Side-chain requirements for a minibinder to a bacterial PC4 domain

A surface that mixes nonpolar and charged groups sets a binder two competing tasks: it must cover the hydrocarbon while leaving each polar group either a partner or access to water. The transcriptional coactivator p15 (PC4) C-terminal domain-containing protein of Bradyrhizobium offers such a site, with aliphatic helical faces bordered by arginines and acidic residues. All structures and binding effects described here are computed, and none is measured.

The target sequence is: MTEPARFNSRRARQAIRKGDLNNHPDIALAIGLATHSDDPLAEEIVVAQFWKGRQRNNHVRVTLKRFEGRPIVDVRQHFVTTDGRSQPTTRGVALSLNRLPDLLKAVEKAYAKALELDLIEVAS

The starting design, an 86-residue minibinder, is: MLSEEEMIRAQLLLFPGLDYDRPDEEIIEEIRRRAREIGLSDEEINIFVSFYLHHARGFIGGSLRARVILFRAYYRKALERLEREQ

In silico complex, binder last:
Amino acid sequence: MTEPARFNSRRARQAIRKGDLNNHPDIALAIGLATHSDDPLAEEIVVAQFWKGRQRNNHVRVTLKRFEGRPIVDVRQHFVTTDGRSQPTTRGVALSLNRLPDLLKAVEKAYAKALELDLIEVAS
Amino acid sequence: MLSEEEMIRAQLLLFPGLDYDRPDEEIIEEIRRRAREIGLSDEEINIFVSFYLHHARGFIGGSLRARVILFRAYYRKALERLEREQ
Repeated sequence: MTEPARFNSRRARQAIRKGDLNNHPDIALAIGLATHSDDPLAEEIVVAQFWKGRQRNNHVRVTLKRFEGRPIVDVRQHFVTTDGRSQPTTRGVALSLNRLPDLLKAVEKAYAKALELDLIEVAS
Repeated sequence: MLSEEEMIRAQLLLFPGLDYDRPDEEIIEEIRRRAREIGLSDEEINIFVSFYLHHARGFIGGSLRARVILFRAYYRKALERLEREQ
């Protein structure tokens, strides 16, 4: 694991307060693209990601994206390649965003039942 | 209090280099430390901590553009709630 780069507070303060992004061209581009697009799903949005197991070679990814023009939520197992890139697998489900409230209620029920049956511990 | 544009820039500048393999508590403390070094108020810092908790490691795998979109939507709804509660 690469150690985090040392945080340069003076440079960050200038970029935040004055909008001087000369040292952060990727940030400047990202803000410009986000400002000029009316479609928030022009690119997919990774909403959440967590390791499937202890070995950290697979994770579950939750994304919002368009498929054939339609907005969907995708919950899917991804494999991490040897060079660190995340690749989707065939193991997952994609639903129209219209069904996301149903999925949320179902997962909440599963969580509540798991707690009632003492199958998981409350982390807090 | 920072403007929306400043908050968006701050969000993108405070999070790089965080070690997402560490417990959330350690990540949150580093976010707070960085925010204090640049002079943010406790209210501003709490917004970033809350945003991190709502999105939990969701920055992994996403584009910087997506992070702008998510944060802006989150921030605007938080402001709307505060205005209603006046």

Each round mutates the parent, meaning the best binder so far, which stays in place unless a variant surpasses it. Mutations are always in the binder, and because they come in groups, their individual effects can only be inferred.

The first round puts isoleucine in place of Glu6, lysine in place of Arg57 and alanine in place of Arg65, and predicted engagement of the target wanes sharply. No reliable complex emerges. In the parent, Glu6 rests on target Ile16, while Arg65 lies across target Leu33 and Ala34 and hydrogen-bonds to the Asp39 backbone, a reach that alanine lacks. Arg57 has no stable contact to lose.

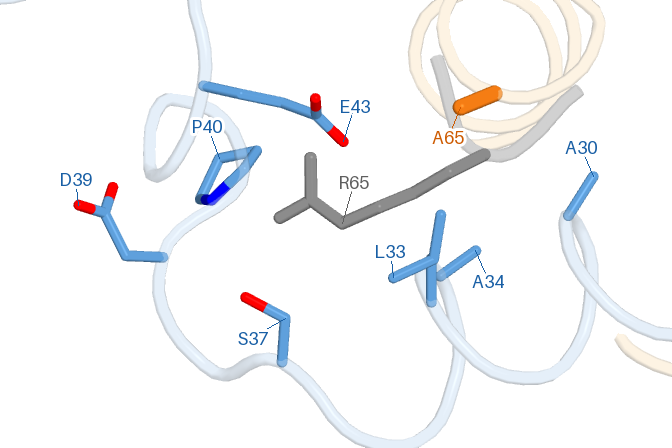
Alanine (orange) in place of Arg65 (gray), with target residues in blue, including Leu33, Ala34 and Asp39. These views use one predicted model apiece and draw its polar contacts as dashes; the description keeps to bonds found in a majority of the models.

With tyrosine in place of Pro16, serine in place of Arg57 and glutamine in place of Gly62, the target is predicted to be bound far better than by the parent. All three positions previously lacked a consistent contact. Tyr16 now covers target Ile27 and hydrogen-bonds to Asp26. Ser57 and Gln62 hydrogen-bond to the target backbone at Val47 and Val46, and the binder's main chain at positions 57 and 58 pairs with target Gln49 and Val47. Satisfying this strand's polar groups plausibly contributes to the gain. The variant becomes the parent.

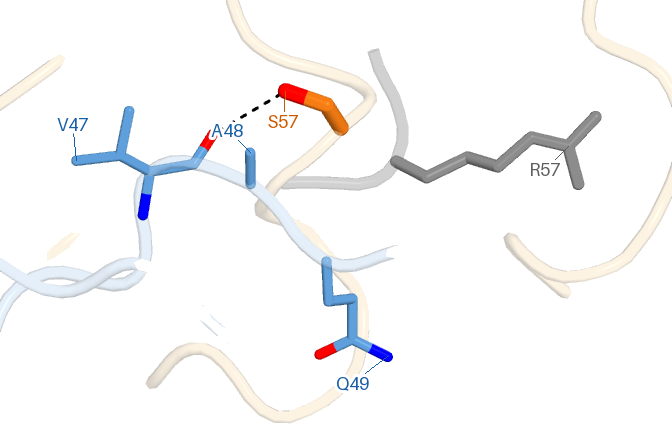
Serine in place of Arg57, beside target Val47, Ala48 and Gln49.

A variant with phenylalanine in place of Tyr16, aspartate in place of Ser57 and isoleucine in place of Arg65 looks, in the model, like a much worse binder. Its placement is uncertain. Phenylalanine lacks the hydroxyl suited to target Asp26, aspartate brings charge against the target strand, and branched isoleucine may not stretch to target Glu43 as Arg65 does.

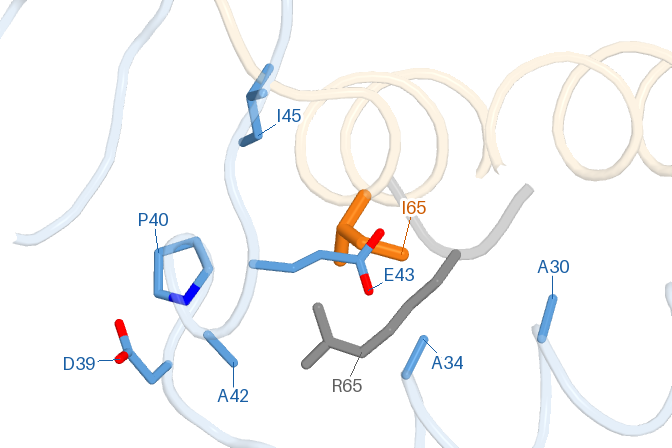
Isoleucine in place of Arg65, overlaid on the parent's pose near target Ala30, Ala34 and Glu43.

Valine in place of Glu6 and glutamate in place of Gly58 are expected to lower affinity greatly. No dependable pose results. Valine shortens the side chain touching target Ile16, and glutamate may crowd the close backbone pairing between Gly58 and target Val47.

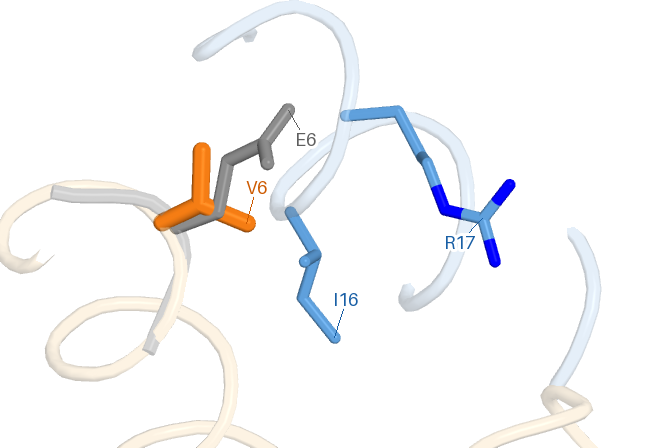
Valine in place of Glu6, overlaid on the parent's pose near target Ile16 and Arg17.

Against the parent, a design with alanine in place of Leu12 and tyrosine in place of Ala73 is predicted to bind better. Ala12 keeps leucine's contact with target Ile27 but gives up Ile31. Tyr73, at a previously unengaged position, lies on target Pro40 and hydrogen-bonds to the Asp38 backbone. A ring with a polar tip seems well matched to that loop, although the smaller residue at 12 may also help. Both mutations are carried forward.

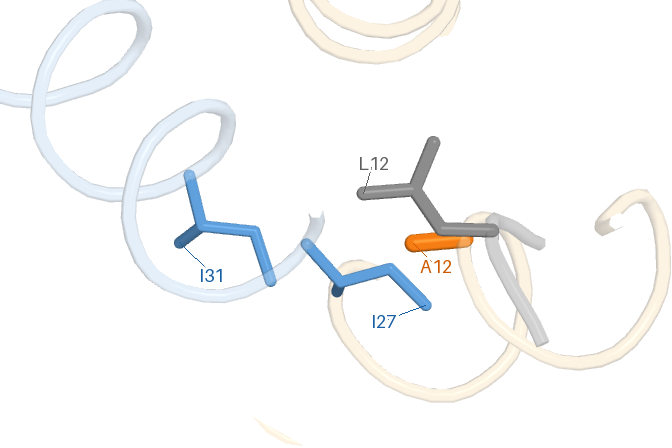
Alanine in place of Leu12, beside target Ile27 and Ile31.

With alanine in place of Glu6 and glutamine in place of Glu37, computed engagement falls steeply. The complex cannot be modelled with confidence. In this parent, Glu6 forms a salt bridge with target Arg17, which alanine cannot make. Glu37 bonds to target Arg13 through its backbone, which glutamine retains, so any cost there may lie in the lost charge.

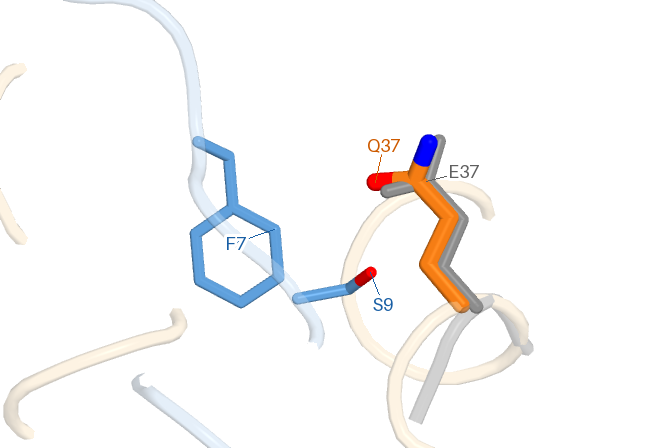
Glutamine in place of Glu37, overlaid on the parent's pose near target Phe7 and Ser9.

Given asparagine in place of Glu37 and lysine in place of Leu64, the target is expected to be bound far less well. No credible arrangement is found. Position 37 again loses its charge near target Arg13. Leu64 covers target Asp26, Ile27 and Ala30, and lysine could pay heavily for shedding water on this largely nonpolar patch.

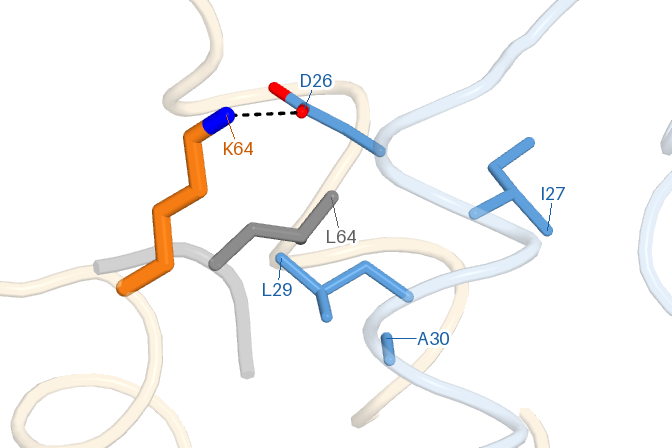
Lysine in place of Leu64, beside target Asp26, Ile27 and Ala30.

The variant with glycine in place of Arg9, glutamate in place of Arg34 and valine in place of Ala66 is modelled as a much poorer binder. Its pose is unresolved. Glycine removes a side chain that hydrogen-bonds to the target backbone at Ala15 and Ile16 and touches Gly19, Leu21 and Ile31; it may also weaken the binder's helix. The other mutations alter contacts with target Phe7 and Glu43, respectively.

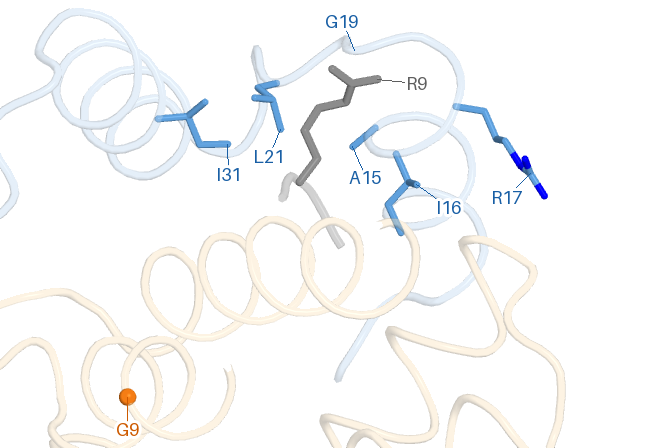
Glycine in place of Arg9, overlaid on the parent's pose near target Ala15, Ile16 and Leu21.

Tyrosine in place of Ile38 and lysine in place of Arg72 are expected to leave affinity about the same. Tyr38 still touches target Ser9 but exchanges Phe7 and Arg13 for Ala12 and Ile16. Lys72 preserves the hydrogen bonds to the target backbone at Ala34 and Ser37, while losing the salt bridge to Asp38. Both may be tolerated, or their effects may cancel. Neither is retained from this round.

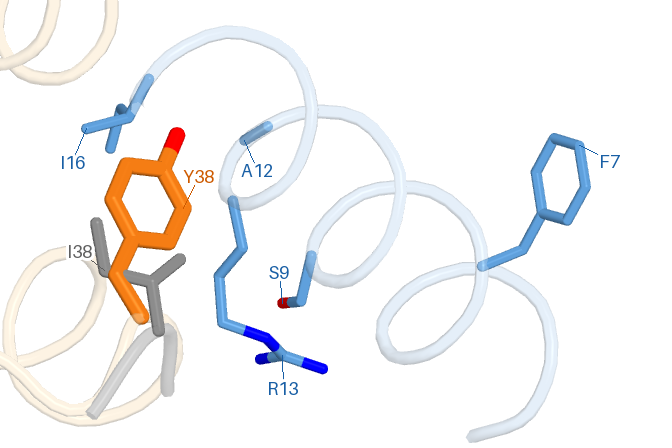
Tyrosine in place of Ile38, among target Phe7, Ser9, Ala12, Arg13 and Ile16.

Relative to the parent, aspartate in place of Leu2 with isoleucine in place of Val68 gives far weaker predicted binding. The model settles on no trustworthy pose. Aspartate replaces a nonpolar cover for target Ile16 and Arg17, while isoleucine adds bulk where valine may already fill the space against target Ile31 and Ala34.

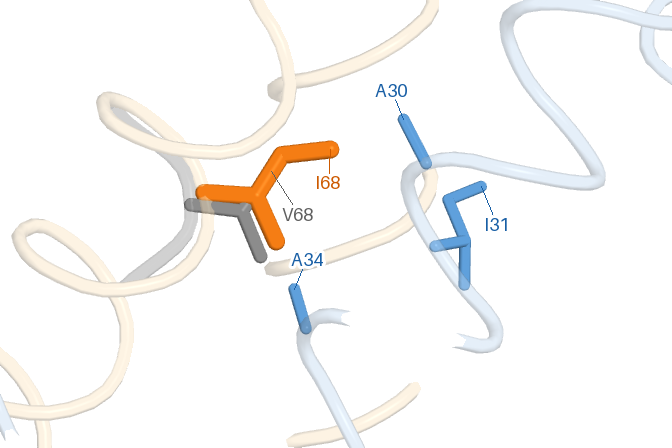
Isoleucine in place of Val68, beside target Ala30, Ile31 and Ala34.

With asparagine in place of Leu13, methionine in place of Arg34 and tyrosine in place of Gln62, modelled engagement drops markedly. No clear binding mode remains. Asparagine is probably too polar for leucine's place against target Ile16, His24 and Ile27. Methionine removes the charge beside target Phe7, and tyrosine may be unable to reproduce glutamine's bond to the target Val46 backbone.

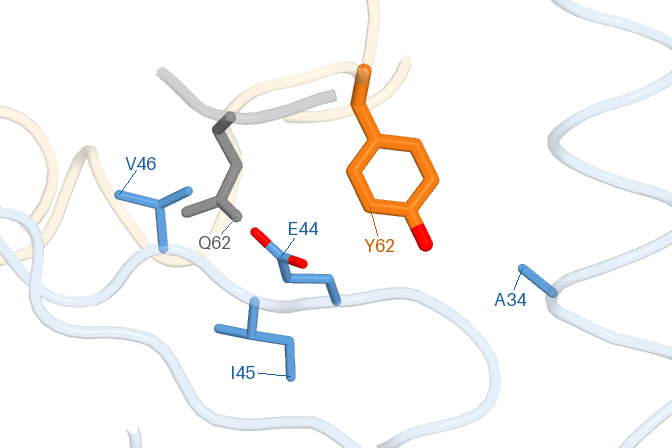
Tyrosine in place of Gln62, overlaid on the parent's pose near target Glu44, Ile45 and Val46.

After valine in place of Glu6 and glutamate in place of Arg65, the target is predicted to be held far more weakly. The binder shifts, and its Leu2 and Ile8 lose their contacts. Val6 still touches target Ile16 but cannot pair with Arg17. Glu65 no longer engages target Ala30, Leu33 or Glu43, perhaps because the two glutamates repel.

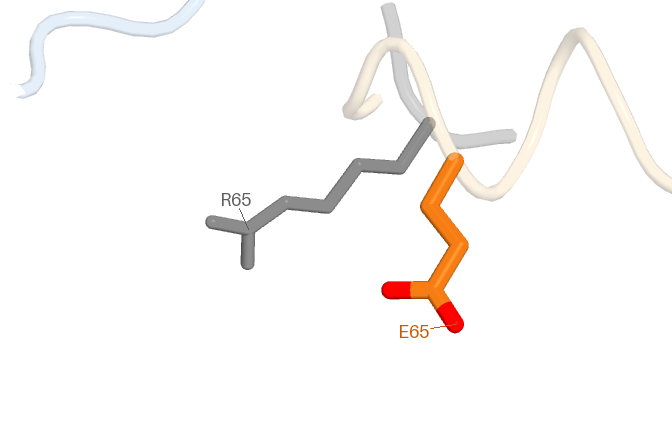
Glutamate in place of Arg65, with the parent overlaid on the new pose and no target residue near enough to draw.

A design with asparagine in place of Ala12 and valine in place of Leu70 appears by computation to be a far worse binder. It has no convincing pose. Asparagine brings a polar amide against target Ile27, which both alanine and leucine meet with hydrocarbon, and valine may fall short of leucine's contact with target Ile45.

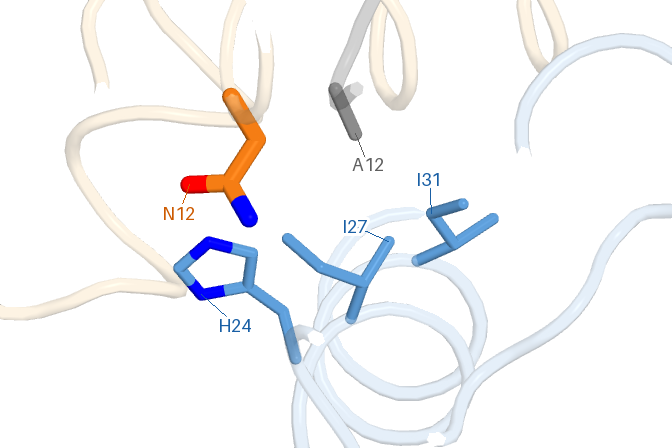
Asparagine in place of Ala12, beside target His24, Ile27 and Ile31.

Leucine in place of Gly58 and methionine in place of Arg65 are expected to reduce affinity. Met65 keeps target Ala30 and Leu33 and trades Glu43 for Ala34. Leu58 reaches target Ile45, but its backbone pairing with Val47 disappears, as does that of binder Ser57 with target Gln49. As with glutamate earlier, a side chain at 58 may obstruct the approach to the strand.

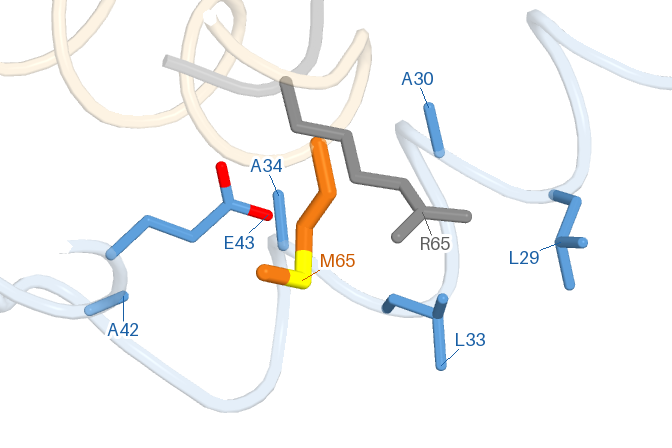
Methionine in place of Arg65, near target Ala30, Leu33, Ala34 and Glu43.

Compared with the parent, a variant with glutamate in place of Ile38 and tyrosine in place of Gly61 is predicted to bind worse. Yet Glu38 gains a hydrogen bond to target Ser9 and a salt bridge to Arg13, and Tyr61 settles on target Val46, Gln49 and Arg61, which glycine only grazes. The cost of burying a carboxylate, or the lost pairing of binder Ser57 with target Gln49, may outweigh these additions.

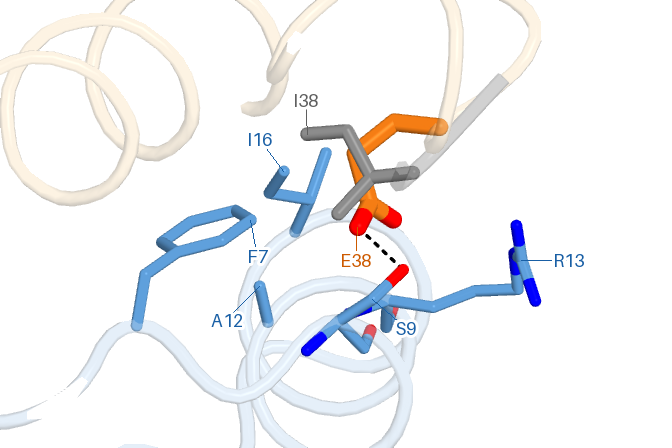
Glutamate in place of Ile38, among target Phe7, Ser9 and Arg13.

With tryptophan in place of Glu6, arginine in place of Ala12 and glutamine in place of Arg34, predicted engagement weakens greatly. The binder's position is left in doubt. Tryptophan forfeits the salt bridge to target Arg17, arginine forces bulk and charge toward target Ile27, and glutamine shortens the side chain lying on target Phe7.

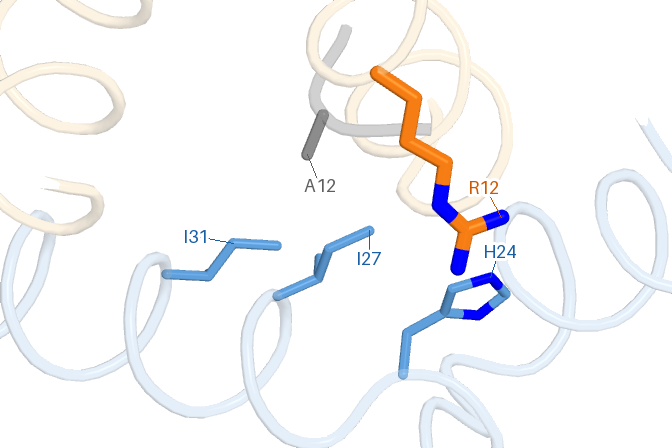
Arginine in place of Ala12, overlaid on the parent's pose near target His24, Ile27 and Ile31.

With glutamine in place of Leu70 and lysine in place of Arg72, the target is predicted to be bound better than by the parent. Gln70 keeps the contact with target Ile45, and Lys72 again holds the target backbone at Ala34 and Ser37 without the Asp38 salt bridge. Binder Gln62 gains a hydrogen bond to the target Glu44 backbone. Lys72 also occurs in the earlier neutral variant, which hints at a role for Gln70, but the contacts do not clearly explain the gain. This design becomes the parent.

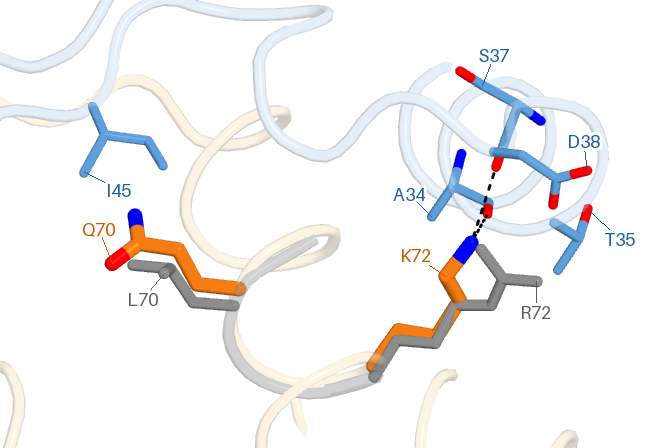
Glutamine in place of Leu70 and lysine in place of Arg72, near target Ala34, Ser37, Asp38 and Ile45.

The variant with valine in place of Gln62 and histidine in place of Tyr73 looks like a much weaker binder in the prediction. Valine cannot bond to the target backbone at Glu44 and Val46, and histidine stays on target Pro40 but loses the bond to the Asp38 backbone. Binder Ser57 and Gly58 also release target Val47. New salt bridges from binder Lys72 and Arg76 to target Asp38 apparently do not compensate.

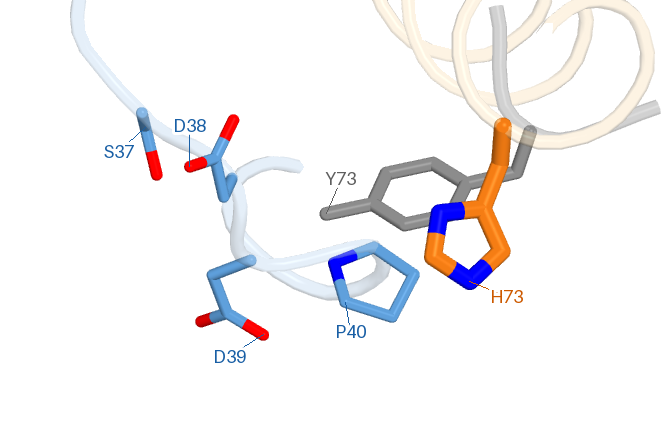
Histidine in place of Tyr73, beside target Asp38 and Pro40.

The best design overall carries Ala12, Tyr16, Ser57, Gln62, Gln70, Lys72 and Tyr73. It has a confidently modelled interface and is predicted to bind far better than the starting design.

Its sequence is: MLSEEEMIRAQALLFYGLDYDRPDEEIIEEIRRRAREIGLSDEEINIFVSFYLHHASGFIGQSLRARVIQFKYYYRKALERLEREQ

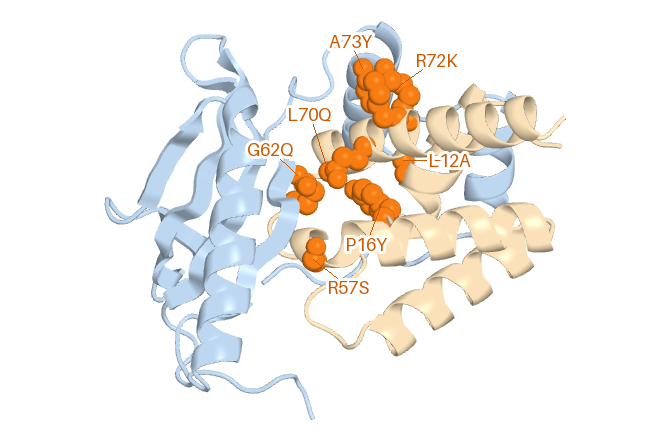
The final complex, with the target pale blue, the binder pale orange and side chains that differ from the start as orange spheres.

The predictions favor nonpolar cover for the target's helices, supplied by binder Leu2, Ala12, Leu13, Leu64, Val68 and Ile69, and hydrogen bonds to its backbone. Those bonds come from Arg9 on the helical face, Lys72 and Tyr73 around the acidic loop, and Ser57, Gly58 and Gln62 along the strand, while Tyr16 meets target Asp26 and Ile27 together. They also favor keeping Glu6 near target Arg17, Arg34 on target Phe7 and Arg65 near target Glu43, although none of these is tested alone. They weigh against polar or charged residues on the nonpolar patch, side chains at 58, and additional contacts or salt bridges gained at the expense of backbone hydrogen bonds.